Engineer: The target is Mediator of RNA polymerase II transcription subunit 22, from Lipomycetaceae.

Target sequence: MSTITPNPIQQSQQRIITINQRINEAANTIVSDYTSIVALAPVAGKDRTTTATETYEIEFHATSIVRAIEDLLMVSRSLKESWILGQVASSFQMNDERA

Starting nanobody, numbered sequentially along the chain: QLQLVESGGGLVQAGGSLRLSCTASGRTIQMGWFRQGPGKEREFVASIHMVVGITYYADSVKGRFTISRDNAKNTLYLQMNSLKSEDTAVYYCAKALRVTKRGGVIYPYGVDVWGKGTRVTVSS

Analyst: Every structure and outcome here is predicted, and none is measured.

Engineer: The first candidate is Ile29Asn + His49Leu + Lys101Asn. Binder Ile29 rests against target Ser36, Ala39 and Leu40. Binder His49 hydrogen-bonds to target Ser32 and Ser36, and Lys101 touches target Glu25. Do these changes compromise binding?

Analyst: Yes, severely, in the prediction. No reliable binding arrangement emerges. Losing a hydrophobic contact and histidine's hydrogen bonds could both matter, but their effects can't be separated.

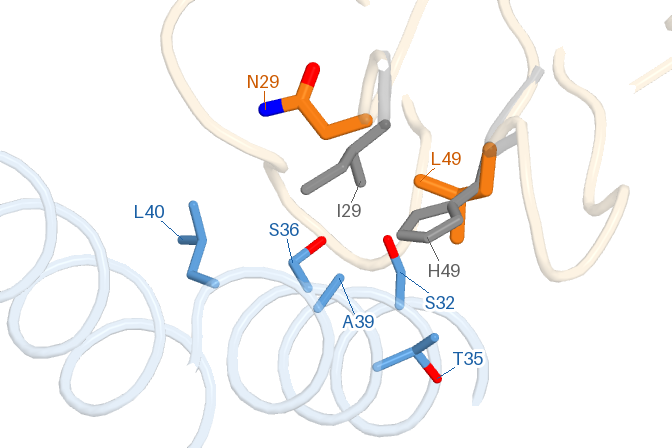
His49Leu + Ile29Asn are overlaid on the starting pose near target Ser32, Ser36 and Leu40, with old side chains gray, new ones orange and target residues blue. Only one of the repeated predictions is pictured each time, with dashes for its possible hydrogen bonds; a bond that most other predictions lack is treated as absent in the text.

Engineer: Binder Ile54 sits against target Asn28, Val31 and Ser32, while binder Tyr56 grazes target Asn28 and Thr29. How does Ile54Val + Tyr56Gly compare with the template, our best design so far?

Analyst: It probably underperforms by a wide margin, and its placement is uncertain. Both side chains shrink, which may leave too little surface against the helix.

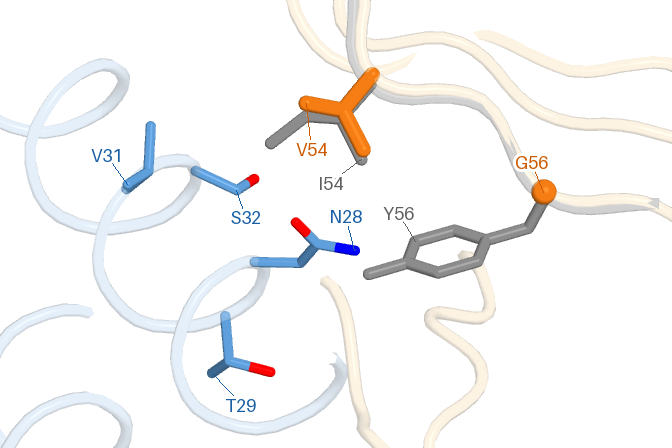
Ile54Val + Tyr56Gly are overlaid on the template's pose beside target Asn28, Thr29, Val31 and Ser32.

Engineer: Ile54Leu + Tyr56Ser + Gly103Leu alters those same positions, plus a glycine whose backbone hydrogen-bonds to target Glu25. Would it bind better or worse?

Analyst: Much worse, the prediction suggests, with no dependable pose. Leucine keeps position 54 hydrophobic, so shape may matter there, though either other change could be responsible.

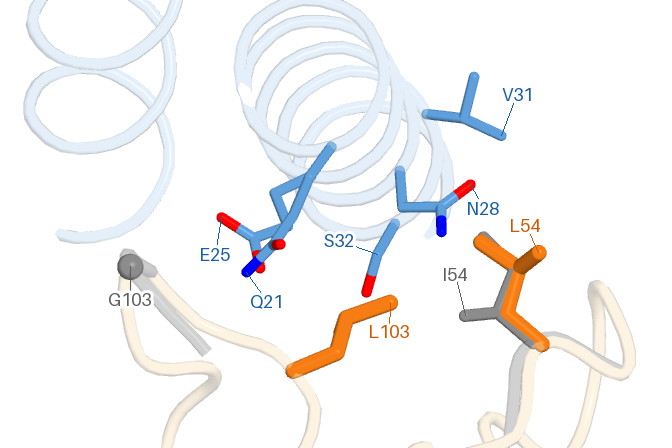
Ile54Leu + Gly103Leu are overlaid on the template's pose near target Glu25, Asn28 and Val31.

Engineer: Binder Gln30 brushes target Ser32, and Val51 leans on target Thr35. Estimate whether Gln30Glu + Val51Ile improves, impairs or maintains binding.

Analyst: It likely improves predicted binding, and both changes enter the template. Glu30 skims target Ser32 and Ser36, Ile51 still meets target Thr35, and binder Arg98 loses its packing against target Ser64. The larger isoleucine may fill space better, but neither change can be credited alone.

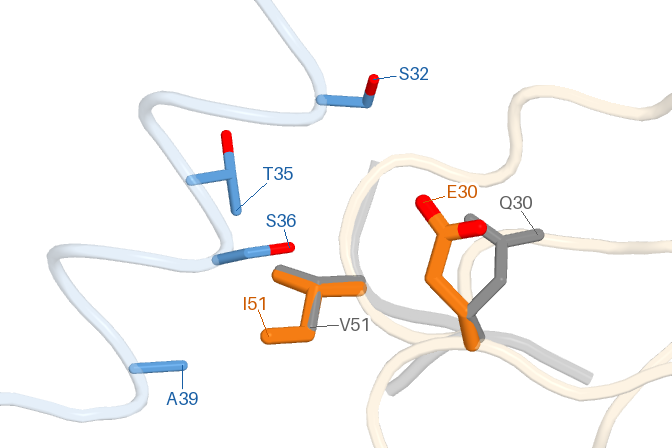
Val51Ile + Gln30Glu are shown with target Ser32, Thr35, Ser36 and Ala39.

Engineer: Binder Val52 also touches target Thr35. What is the expected outcome of Val52Asn?

Analyst: Improved binding is expected, so Asn52 is carried forward. It hydrogen-bonds to target Ser32 and Thr35. A polar side chain plausibly suits these hydroxyl-bearing neighbours better than a greasy one.

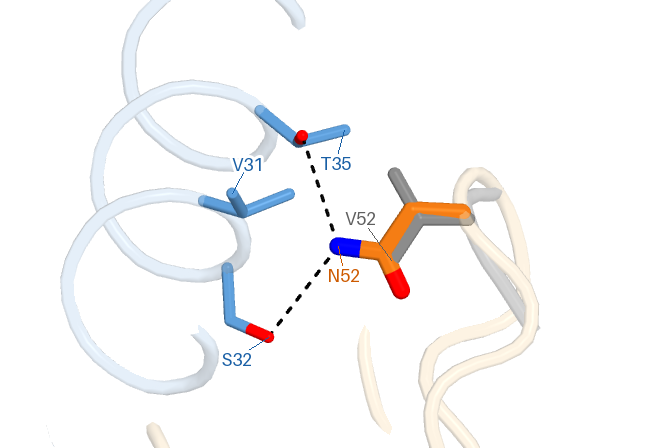
Val52Asn is shown with target Val31, Ser32 and Thr35.

Engineer: Binder Gly103 has that backbone bond to target Glu25. Does Gly103Thr compromise binding?

Analyst: Yes, the predicted loss is large, and no convincing complex forms. Threonine branches right beside the backbone, which may disfavor the loop shape that reaches the target.

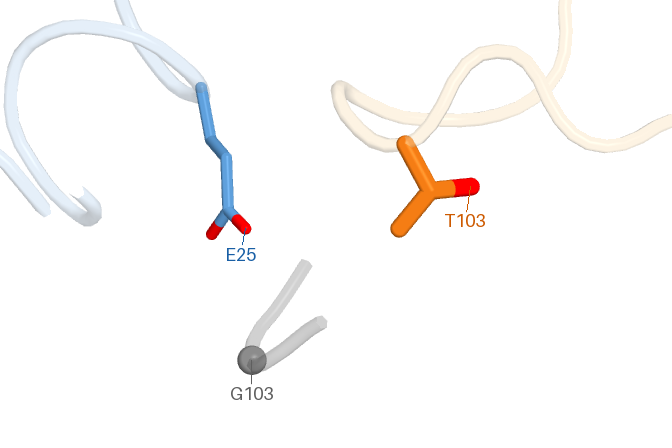
Gly103Thr is overlaid on the template's pose beside target Glu25.

Engineer: Binder Arg27 grazes target Ala39, Ile54 now rests on target Asn28 and Val31, and binder Tyr56 skims target Asn28 and Thr29. Evaluate Arg27Ser + Ile54Glu + Tyr56Pro.

Analyst: It probably falls far below the template, and it can't be placed reliably. A charge beside target Val31 could be costly, and proline could distort the binder's backbone.

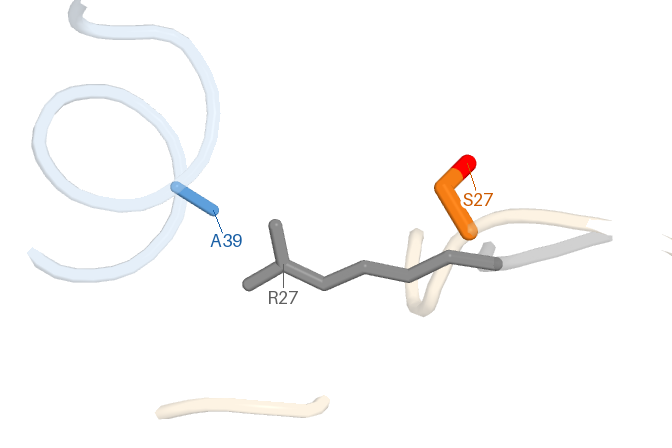
Arg27Ser is overlaid on the template's pose beside target Ala39.

Engineer: Binder Asn52 bonds to target Ser32 and Thr35, and Ile54 covers target Asn28 and Val31. Would binding be better or worse after Asn52His + Ile54Asn?

Analyst: Far worse, as modelled. His52 touches both former partners and bonds to target Ser32, but Asn54 makes no lasting contact, and binder His49 lets go of target Ser32. New contacts from binder Ile51 to target Ala39 and binder Lys95 to target Glu57 don't compensate. Lost hydrophobic packing at 54 is a plausible cause.

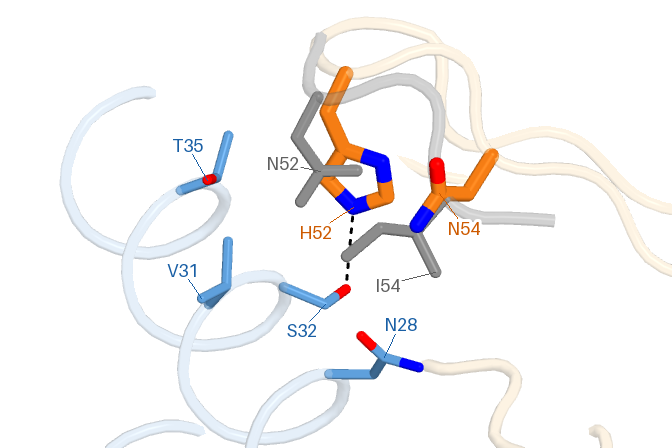
Asn52His + Ile54Asn are shown with target Asn28, Val31, Ser32 and Thr35.

Engineer: Binder Ile29 lies against target Ser36, Ala39 and Leu40, while Lys101 and Gly103 meet target Glu25. Does Ile29Phe + Lys101Asn + Gly103Lys improve, impair or maintain binding?

Analyst: It likely impairs predicted binding greatly. Both contacts with target Glu25 survive, but Phe29 misses target Ser36, and binder Arg98 leaves target His61. The ring may fit poorly, though these modest shifts don't fully explain the drop.

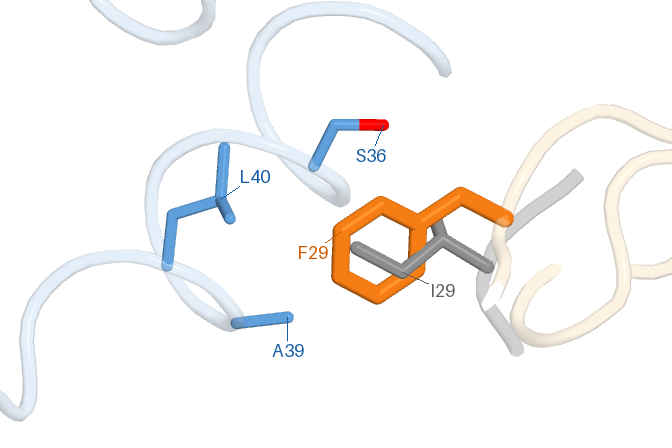
Ile29Phe is shown with target Ser36, Ala39 and Leu40.

Engineer: Binder His49 and Asn52 share bonds to target Ser32, Thr35 and Ser36, next to Ile54 on target Asn28 and Val31. What should we expect from His49Tyr + Asn52Ile + Ile54Ser?

Analyst: Sharply diminished binding is predicted, without a trustworthy pose. The candidate puts a greasy residue at a polar spot and a polar one at a greasy spot, and tyrosine may crowd the helix.

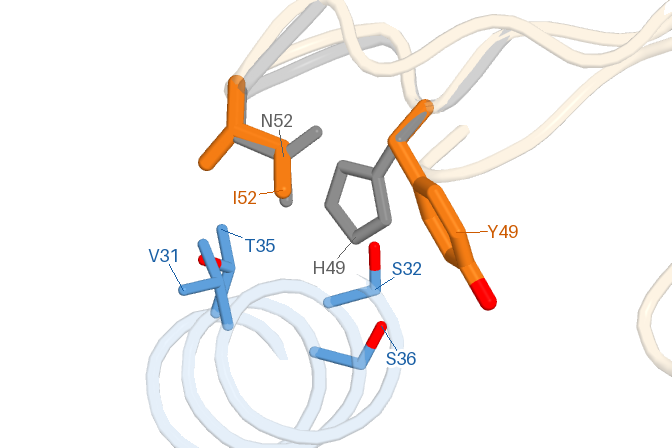
His49Tyr + Asn52Ile are overlaid on the template's pose near target Ser32, Thr35 and Ser36.

Engineer: Binder Arg102 forms a salt bridge with target Asp71, Lys101 touches target Glu25, and Asn52 bonds to target Ser32 and Thr35. Does Asn52Ser + Lys101Pro + Arg102Lys compromise binding?

Analyst: Yes, heavily, by the prediction, and its position is unresolved. Proline may bend the loop unfavorably, and lysine may not reproduce arginine's salt bridge.

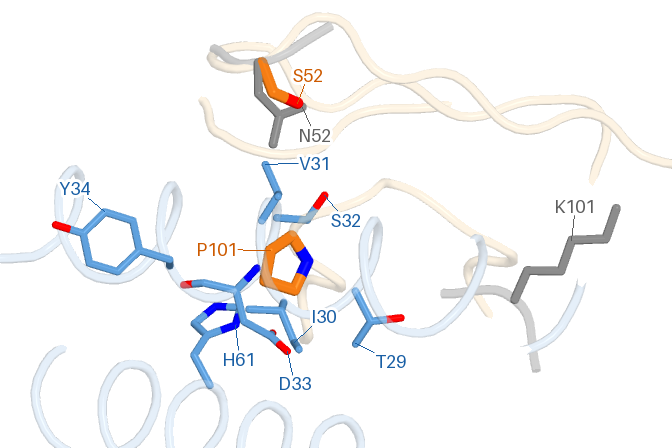
Lys101Pro + Asn52Ser are overlaid on the template's pose with target Thr29, Ser32, Asp33 and His61.

Engineer: Binder Arg98 lies against target Phe60 and His61 and bonds to target Ser64. With Asn52 and Lys101 placed as before, evaluate Asn52Thr + Arg98His + Lys101Tyr.

Analyst: It probably underperforms the template badly. His98 hydrogen-bonds to target Asp33, His61 and Ser64, Thr52 to target Ser32, and binder Tyr56 to target Thr29. Tyr101 touches target Glu25. However, binder Leu97, Thr100 and Gly103 lose contacts with target His61, Thr29 and Glu25, respectively. The added bonds may come at the expense of the whole loop's fit.

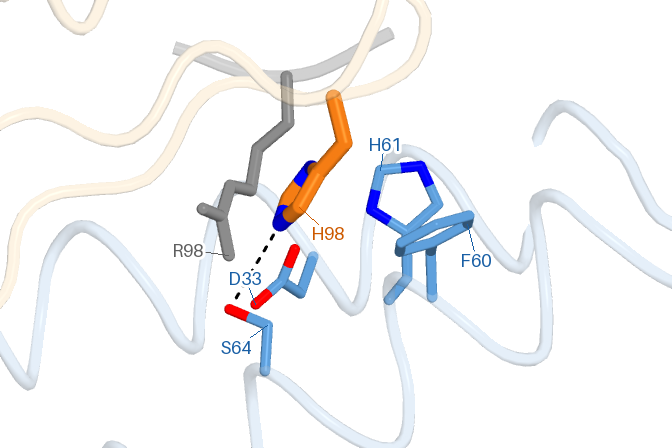
Arg98His is shown with target Asp33, Phe60, His61 and Ser64.

Engineer: Binder Arg98 meets target Phe60, His61 and Ser64, and Gly103 bonds to target Glu25. Would Arg98Lys + Gly103Leu bind better or worse?

Analyst: Neither; predicted binding is similar, and the template stays. Lys98 forms a salt bridge with target Asp33 and contacts target Phe60 and Ser64. Leu103 keeps the backbone bond and reaches target Arg22. Glycine therefore seems dispensable at 103, perhaps provided its replacement branches farther out than threonine does.

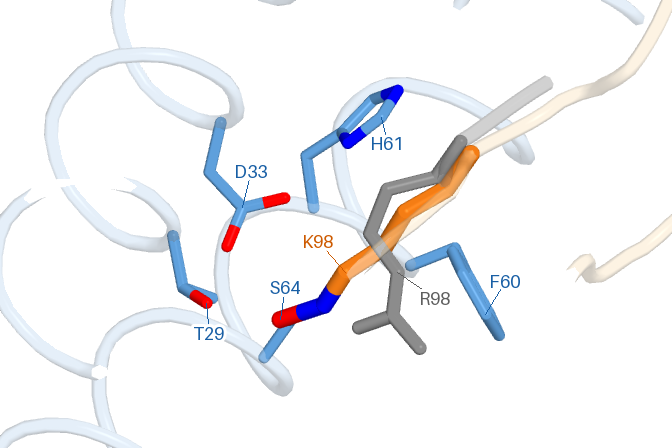
Arg98Lys is shown with target Asp33, Phe60, His61 and Ser64.

Engineer: Binder Asn52 hydrogen-bonds to target Ser32 and Thr35. Estimate the effect of Asn52Ser alone.

Analyst: It likely maintains predicted binding, and the template keeps asparagine. Ser52 touches target Thr35 without either bond. Asparagine's advantage over valine may thus owe more to being small and polar than to those particular bonds.

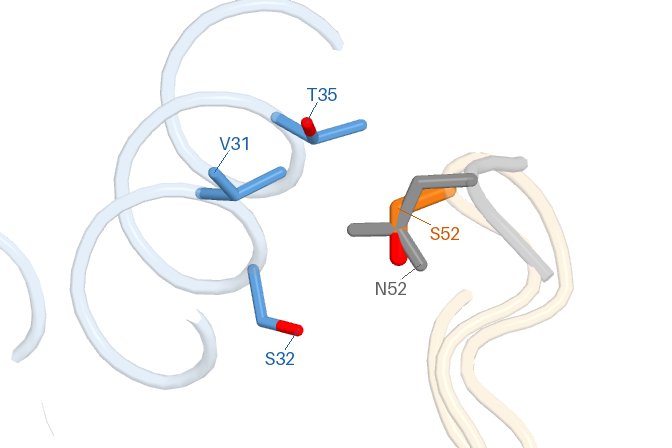
Asn52Ser is shown with target Val31, Ser32 and Thr35.

Engineer: Binder Ile54 contacts target Asn28 and Val31, and Lys101 lies along target Glu25. What is expected of Ile54Ser + Lys101Ser?

Analyst: Much weaker binding is expected. Ser101 gains a hydrogen bond to target Glu25, and binder Lys95 pairs with target Glu57. But Ser54 has no stable contact, binder Asn52 loses its bonds, and Arg98 leaves target His61. Ile54 may help hold its neighbours against the helix.

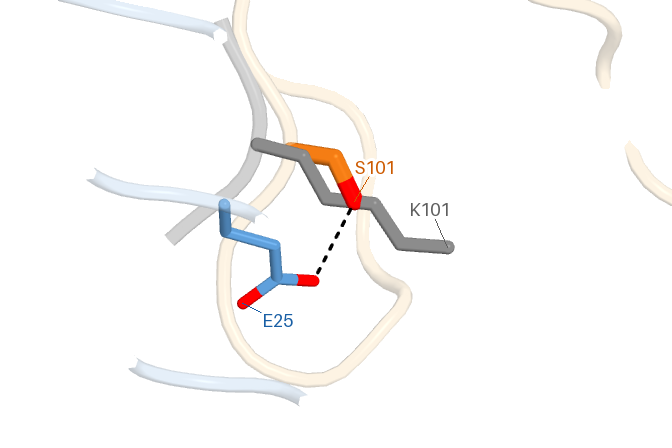
Lys101Ser is shown with target Glu25.

Engineer: Ile54Val alone trims one carbon from the side chain touching target Asn28 and Val31. Does it compromise binding?

Analyst: Yes, the computed penalty is large, and no credible pose remains. Valine is also hydrophobic and branched, so this site appears to need isoleucine's particular reach and shape.

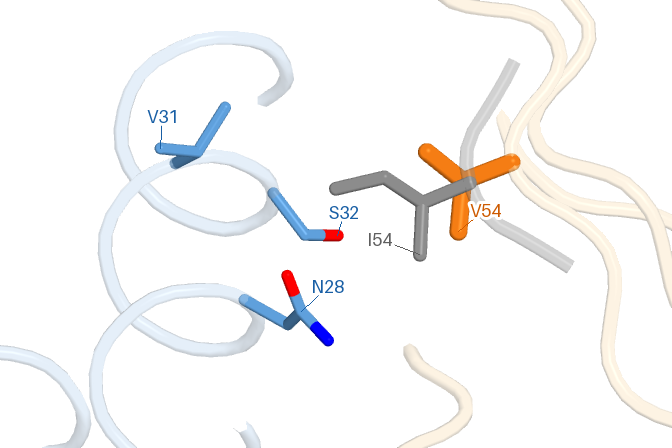
Ile54Val is overlaid on the template's pose beside target Asn28, Val31 and Ser32.

Engineer: Binder Leu97 touches target Glu57, Phe60 and His61. Binder Arg98 meets target Phe60, His61 and Ser64, and Gly103 bonds to target Glu25. Evaluate Leu97Met + Arg98Phe + Gly103Asn.

Analyst: It probably outperforms the template, and it becomes the new one. Met97 touches target Glu57 and Phe60, Phe98 spreads across target Thr29, Ser32, Asp33, Phe60 and His61, and Asn103 keeps the backbone bond. Binder Thr100 trades packing for a hydrogen bond to target Thr29, while binder His49 loses its bond to target Ser32's backbone. An aromatic ring bridging two helical stretches could explain the gain, but its contribution isn't isolated.

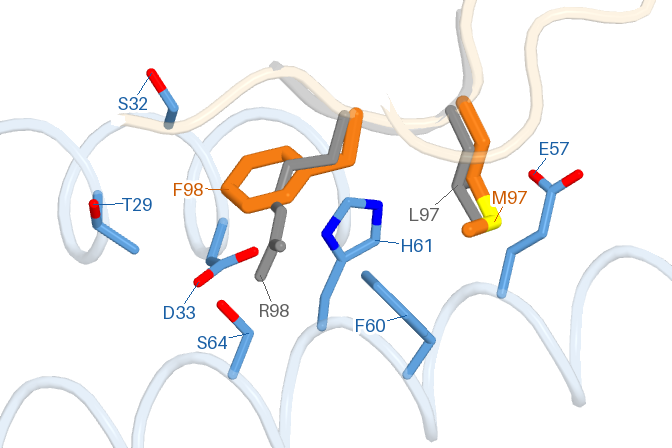
Arg98Phe + Leu97Met are shown with target Thr29, Asp33, Glu57, Phe60 and His61.

Engineer: In this template, binder Asn52 still bonds to target Ser32 and Thr35. Would binding be better or worse after Asn52Ser?

Analyst: Neither; it is predicted to be similar, so Asn52 stays. Ser52 bonds to target Ser32 and touches target Thr35, and binder His49 regains its bond to the target backbone. Again, a small polar residue seems sufficient.

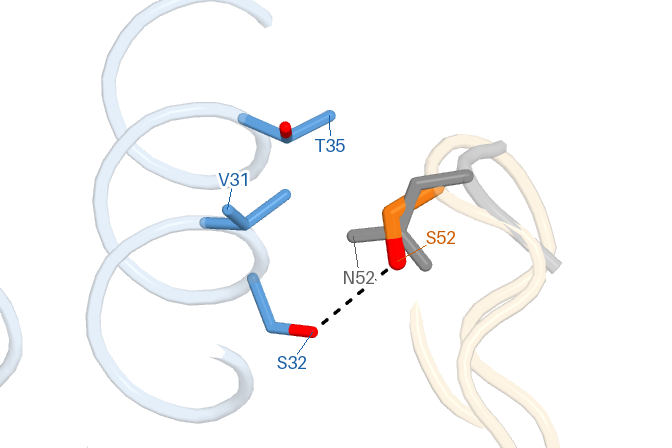
Asn52Ser is shown beside target Val31, Ser32 and Thr35.

Engineer: Which design is best overall?

Analyst: The one carrying Gln30Glu + Val51Ile + Val52Asn + Leu97Met + Arg98Phe + Gly103Asn. It is predicted to bind far better than the start, with a confidently modelled interface.

Final sequence: QLQLVESGGGLVQAGGSLRLSCTASGRTIEMGWFRQGPGKEREFVASIHMINGITYYADSVKGRFTISRDNAKNTLYLQMNSLKSEDTAVYYCAKAMFVTKRNGVIYPYGVDVWGKGTRVTVSS

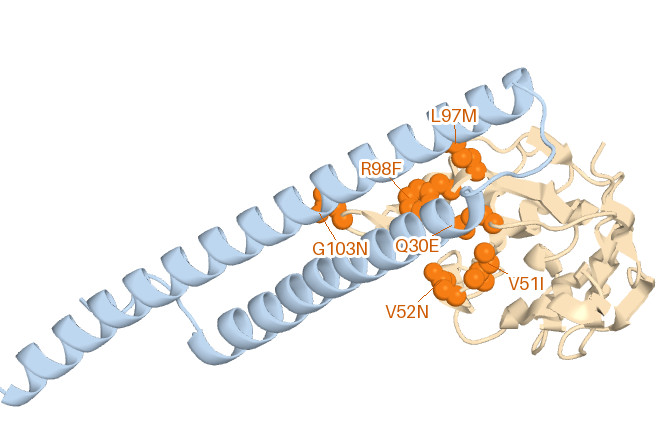
The whole final complex shows the target in pale blue and the binder in pale orange, with side chains that differ from the start as orange spheres.

Engineer: What does this target want from a binder?

Analyst: Along the target helix from Asn28 to Leu40, the predictions favor hydrophobic packing on either side of a polar centre. Binder Ile54, on target Asn28 and Val31, is the clearest requirement, while binder Ile29 covers target Ala39 and Leu40. Between them, binder His49, Ile51 and a small polar residue at 52, asparagine or serine, meet target Ser32, Thr35 and Ser36.

In the binder's long loop, they favor Met97 and aromatic Phe98 against target Phe60, supported only as a set with Asn103. The best design also has Thr100 bonding to target Thr29, Arg102 paired with target Asp71, and Lys101 and the backbone of 103 and 104 engaging target Glu25.

They argue against shortening Ile54, placing threonine at 103 or returning to valine at 52. Other replacements at 54, changes at 29, 49 or 101, and new prolines also fare poorly, though they appear only in combinations. Throughout, the predictions favor preserving the fit of the loops over simply adding hydrogen bonds or salt bridges.